The target was a TrkA C-terminal domain-containing protein from Acidaminococcus: MESNVETLYRLMNGRVEALEFLLDKKSPLIGPKLAEMKIKKNVLIAGIVREGKLIIPGGQDAFQVGDTVIVVTTHRGFHDMENILE

The starting design was a 94-residue minibinder: GRLSEEELEEFRRWARRMIREALRKARRLGLSPEQALIYIVGYVVAPLIRLRLHSREARDEAAEVLARNLEEALEAAEEIFDEFEEEIEELFRQ

Structure prediction before any mutation:
Amino acid sequence: MESNVETLYRLMNGRVEALEFLLDKKSPLIGPKLAEMKIKKNVLIAGIVREGKLIIPGGQDAFQVGDTVIVVTTHRGFHDMENILE
Amino acid sequence: GRLSEEELEEFRRWARRMIREALRKARRLGLSPEQALIYIVGYVVAPLIRLRLHSREARDEAAEVLARNLEEALEAAEEIFDEFEEEIEELFRQ
């Protein structure tokens, strides 16, 4: 159960978590457009940092190896980026 | 370093602005209360995380100082989120 969480911030008295995930390996998340992914409710992909630049992702964007992904969620216990999937 | 009182006050003003904008957008988009909460946090915290991850060529010197002092900025942000707790709770009202 390898974690790719780089940083976890608990906010609003633990009601919200902001997480940084590093996608440094192949993953089922890489390739599909975000609009095609079955992402859990109450998960926001708040940004992708790719080669030092911020991308505000939309449904037509896809993750790439090397991305740092910023996730904001009310779910608890995420320790792997794949946890965002239903 | 540490954030000066002036830097903290500027951050607080910025954070309040971002939260109000996030609330207006959440209402306009009809977001669920939990989705709105995520937006509110995202509008404040995501920019800080981004600045920490980037080079020090940030466009905004005040924002770069905040990024270097991220933990202190997050503590201040929690205080600002508390200021908006009642307005946030109104979103849970149908």

The site lay mostly on target strands, where Tyr9, Leu11, Val16, Leu44, Val49, Leu54, Ile70 and Val72 formed a nonpolar surface, accompanied by Arg15, Glu20 and loop residues such as Met12 and Asn42. The binder met it chiefly with helices 2 and 4. All structures and binding effects were computed, not measured. Each design was compared with its parent, the best design up to that point.

Design 1 carried L53V in helix 2, where Leu53 had packed against target Glu20, Val49 and Thr68. The edit produced tighter predicted binding and was kept. Val53 touched only Val49, but binder Ala46 and Pro47 now reached target Leu54, while a few contacts farther along the helix were lost. The shorter side chain may have let this end of the helix settle closer.

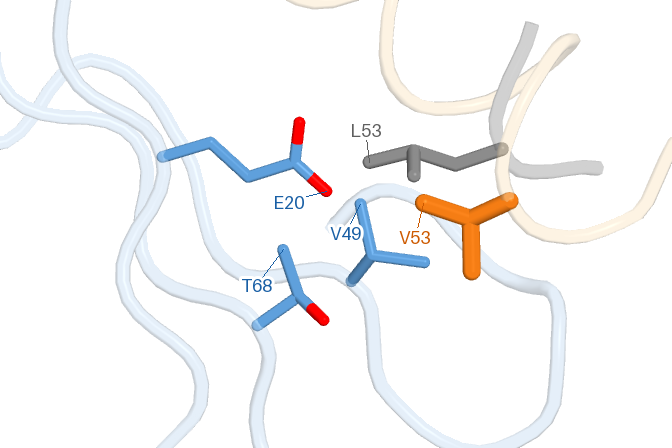
L53V beside target Glu20, Val49 and Thr68, with the old side chain gray, the new one orange and target residues blue. Dashes in these pictures mark polar contacts in a single prediction; the discussion ignores those that don't recur across predictions.

Design 2 introduced R50D in helix 2. Arg50 had lain against target Val49 and Leu54 and hydrogen-bonded to the Gly52 backbone. Versus the parent, the variant was probably about as good a binder, and it was not kept. Asp50 retained only Leu54, while binder Ile49 gained target Tyr9, perhaps offsetting the losses.

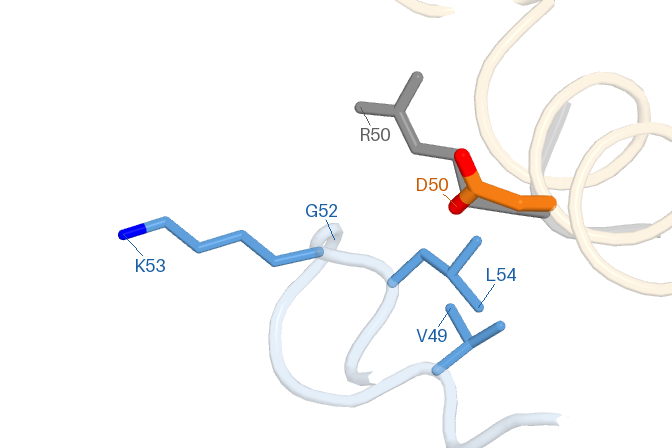
R50D with target Val49, Gly52, Lys53 and Leu54.

Design 3 made E57D at a binder loop residue with no steady target contact. Carrying it, the binder was predicted to differ little from the parent, which was retained. Asp57 also made no steady contact, consistent with a conservative edit outside the interface.

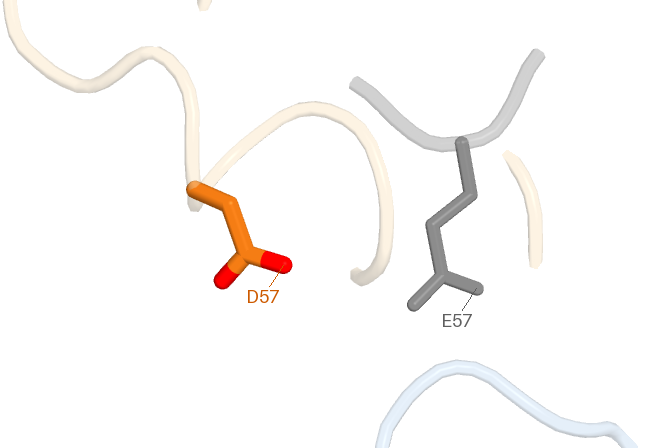
E57D, with the old binder laid onto the new pose and no target residue near enough to draw.

Design 4 placed Q35L in helix 2, where Gln35 had only grazed target Asn42. In the model, the edit sharply lowered affinity, and it was discarded. Leu35 grazed Asn42 too; binder Val41 regained target Met12, and Pro47 lost target Leu54. These small shifts did not explain so large a decline.

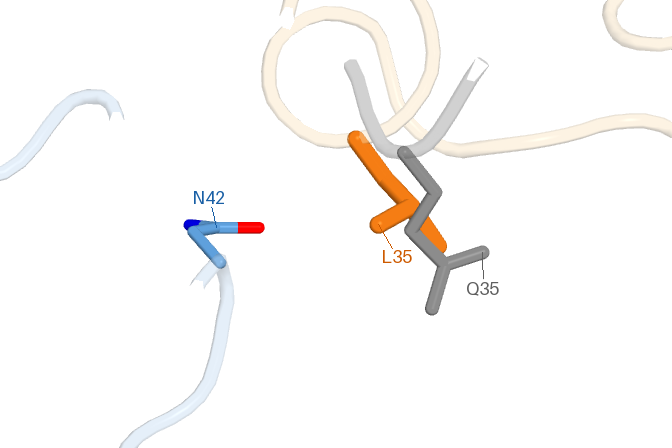
Q35L near target Asn42.

Design 5 carried E71D in helix 4, where Glu71 had rested on target Tyr9. With this edit, the binder was expected to bind more tightly, and L53V+E71D became the parent. Asp71 kept the charge on a shorter side chain and scarcely reached Tyr9, so the contacts offered no clear reason for the gain.

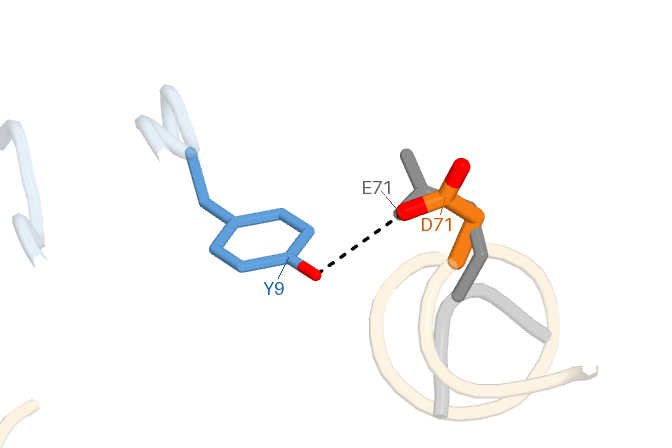
E71D next to target Tyr9.

Design 6 introduced I38Y in helix 2. Ile38 had nestled among target Asn42, Val43, Leu44, Val72 and Thr73. The variant lost much of its predicted affinity and was set aside. It could not be placed reliably on the target, plausibly because the phenol ring was too large for a recess that suited a branched aliphatic group.

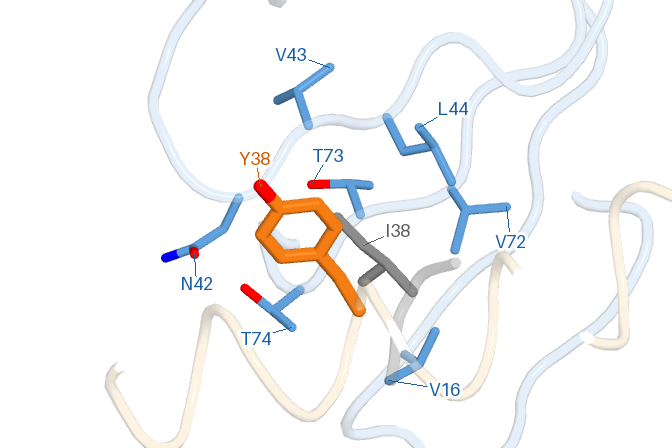
I38Y amid target Asn42, Val43, Leu44, Val72 and Thr73.

Design 7 combined I38V+E78K. Ile38 had filled that same recess, while Glu78 in helix 4 had lain against target Leu11 and hydrogen-bonded to the backbone of Met12 and Asn13. The pair produced far weaker predicted binding and was dropped. No dependable binding geometry emerged. Valine offers less nonpolar surface and lysine cannot accept hydrogen bonds as a carboxylate does, but this design could not separate the two effects.

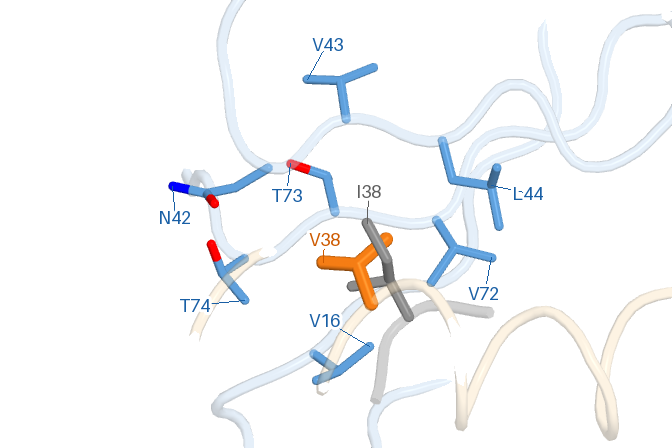
The I38V edit of the pair, with target Asn42, Leu44, Val72 and Thr73.

Design 8 made L37F in helix 2, where Leu37 had contacted target Met12 and Val16. Versus the parent, the variant was probably a much weaker binder, and it was rejected. Its position on the target was uncertain, suggesting that a rigid ring fitted poorly beside the Met12 loop.

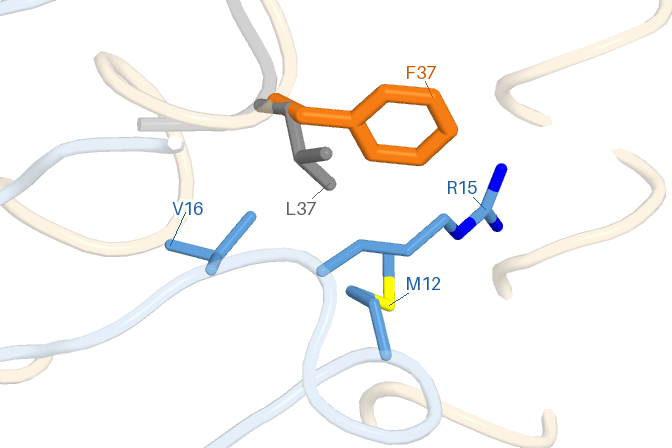
L37F facing target Met12, Arg15 and Val16.

Design 9 placed L74V in helix 4, where Leu74 had packed against target Tyr9. Carrying this edit, the binder was predicted to be far weaker, so the parent stood. The complex could not be modelled with confidence. Valine may have been too short to cover Tyr9, and it also favors helices less than leucine does.

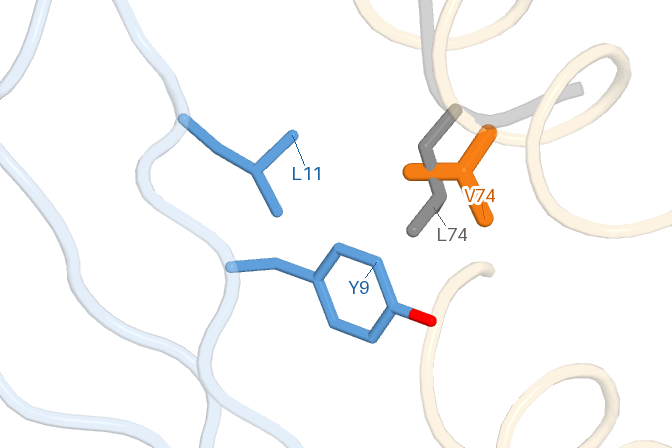
L74V near target Tyr9 and Leu11, with the variant laid onto the earlier design's pose.

Design 10 carried I38V alone, at the residue seated between target Asn42 and Thr73. In the model, the edit lowered affinity, and it was not kept. Val38 held Leu44, Val72 and Thr73 but lost Asn42 and Val43, and binder Glu34 lost its hydrogen bond to target Thr74. Valine apparently underfilled the recess. The milder decline than with I38V+E78K suggested that E78K had added harm of its own.

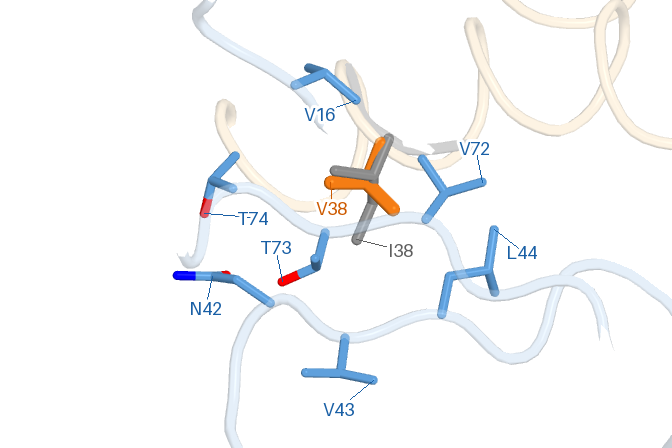
I38V among target Asn42, Val43, Leu44, Val72 and Thr74.

Design 11 introduced Y39E in helix 2, where Tyr39 had brushed target Leu44. With this edit, the binder was expected to bind more loosely, and it was discarded. Glu39 likewise only brushed Leu44, while contacts shifted elsewhere, including loss of the bond from binder Glu34 to target Thr74. A charge beside this nonpolar patch may have been unfavorable.

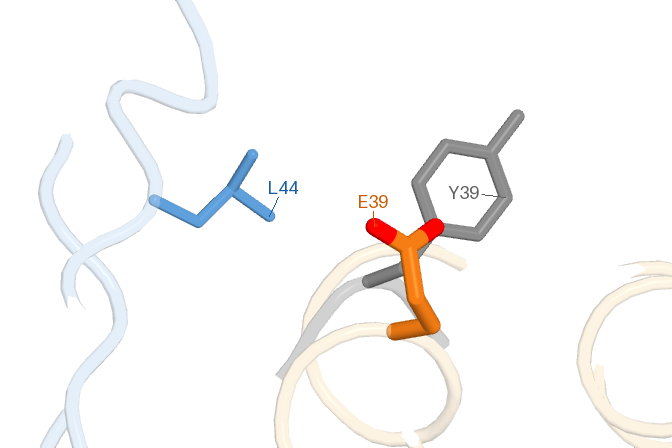
Y39E beside target Leu44.

Design 12 repeated R50D, now on the parent containing E71D. Arg50 had again touched target Val49 and Leu54 and bonded to the Gly52 backbone. The variant lost substantial predicted affinity and was dropped. Asp50 kept only Leu54, as before, but this time binder Ile49 gained no contact with target Tyr9. The cost of removing arginine seemed to depend on the background, although the contacts did not fully account for the difference.

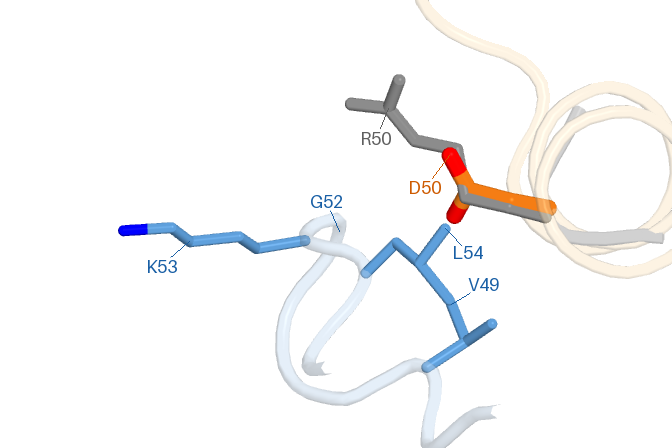
R50D alongside target Val49, Gly52, Lys53 and Leu54.

Design 13 combined V41A+L74F. Val41 in helix 2 had packed against target Met12, Val16 and Val72, and Leu74 against Tyr9. Together the edits produced much weaker predicted binding, and neither was kept. Phe74 still met Tyr9, whereas Ala41 made only glancing contacts. A gap at position 41 was a plausible cause, but a penalty from the larger Phe74 could not be excluded.

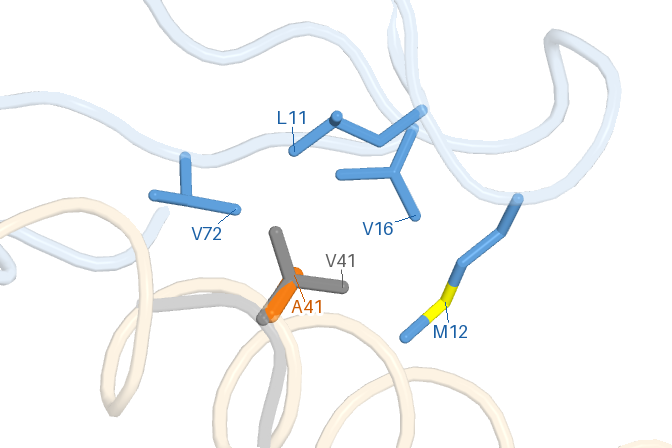
The V41A edit with target Leu11, Met12, Val16 and Val72.

Design 14 combined L37M+D82S. Leu37 had contacted target Met12 and Val16, and Asp82 in helix 4 had just reached Asn13. Versus the parent, the variant was probably the stronger binder, and both edits were carried forward. Met37 lay against Met12 and Arg15, binder Ser82 and Glu85 hydrogen-bonded to Asn13, and Phe81 gained target Leu11. Flexible methionine may have fitted where phenylalanine had not, and serine may have suited the Asn13 amide, but neither edit was tested alone.

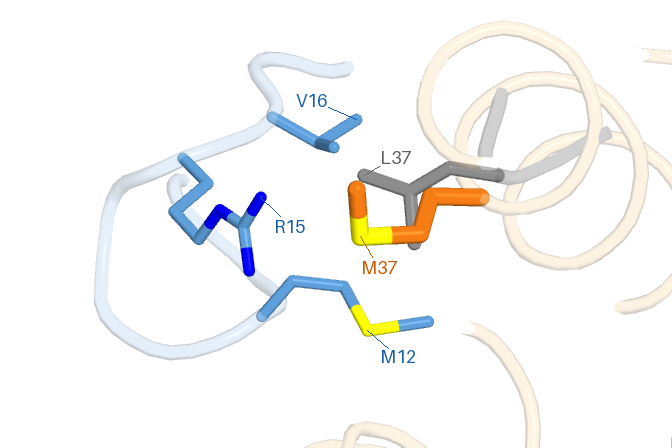
The L37M edit with target Met12, Arg15 and Val16.

Design 15 made E78I, replacing the glutamate that had touched target Leu11 and bonded to the backbone of Met12 and Asn13. Carrying it, the binder was predicted to be far weaker, and the parent was retained. Ile78 preserved the Leu11 contact but neither hydrogen bond, and bonds from binder Arg52 to target Thr7 and from Asp71 to Tyr9 also disappeared. As with E78K, losing the carboxylate probably left the loop backbone without a partner.

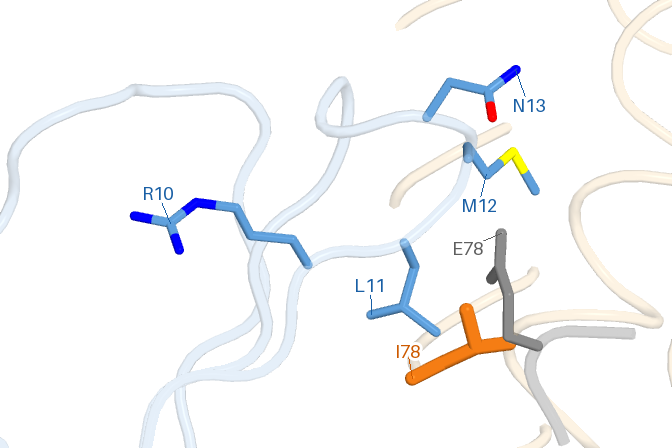
E78I against target Arg10, Leu11, Met12 and Asn13.

Design 16 combined V45F+I49N in helix 2. Val45 had lightly touched target Leu11 and Ala18, and Ile49 had packed against Glu20 and Ile70. In the model, the pair greatly lowered affinity, and it was rejected. No reliable arrangement of the complex was found. Crowding by Phe45, a polar Asn49 against the nonpolar target Ile70, or both could have been responsible.

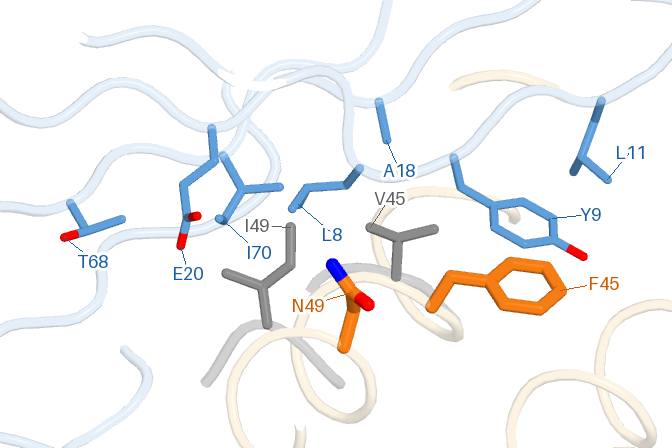
V45F+I49N with target Tyr9, Leu11, Ala18, Glu20 and Ile70.

The best design overall was design 14, which carried L37M+L53V+E71D+D82S and was predicted to bind far better than the start, with a confidently modelled interface: GRLSEEELEEFRRWARRMIREALRKARRLGLSPEQAMIYIVGYVVAPLIRLRVHSREARDEAAEVLARNLDEALEAAEEIFSEFEEEIEELFRQ

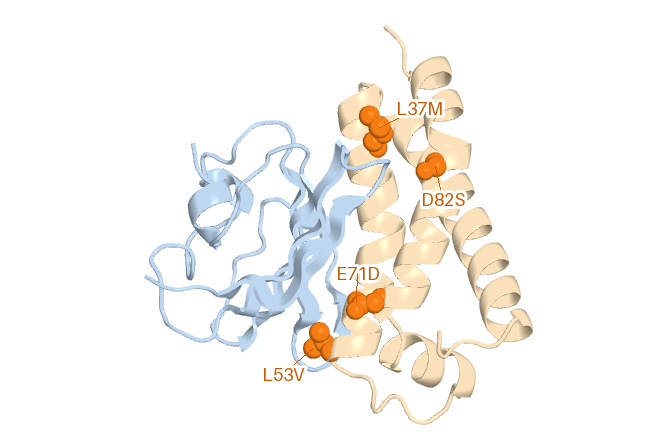
The whole final complex, with the target pale blue, the binder pale orange and side chains that differ from the start as orange spheres.

The predictions favored closely sized aliphatic side chains along binder helix 2: Ile38 in the recess by target Leu44 and Val72, Val53 against Val49, and, on evidence from paired edits, Met37 and Val41 by Met12 and Ile49 on Ile70. On helix 4 they favored Leu74 and the short acid Asp71 at target Tyr9, with a carboxylate at position 78 for the backbone of Met12 and Asn13. Polar partners completed the modelled interface: binder Ser82 and Glu85 for target Asn13, Glu85 and Glu89 for Arg15, Arg52 for Glu20, and Arg50 for the Gly52 backbone. The predictions disfavored aromatic rings at binder positions 37 and 38, valine at 38 or 74, and removal of the acid at 78. They also argued against Leu35, Glu39 and, in the improved background, Asp50, so even lightly contacting positions were not free to vary.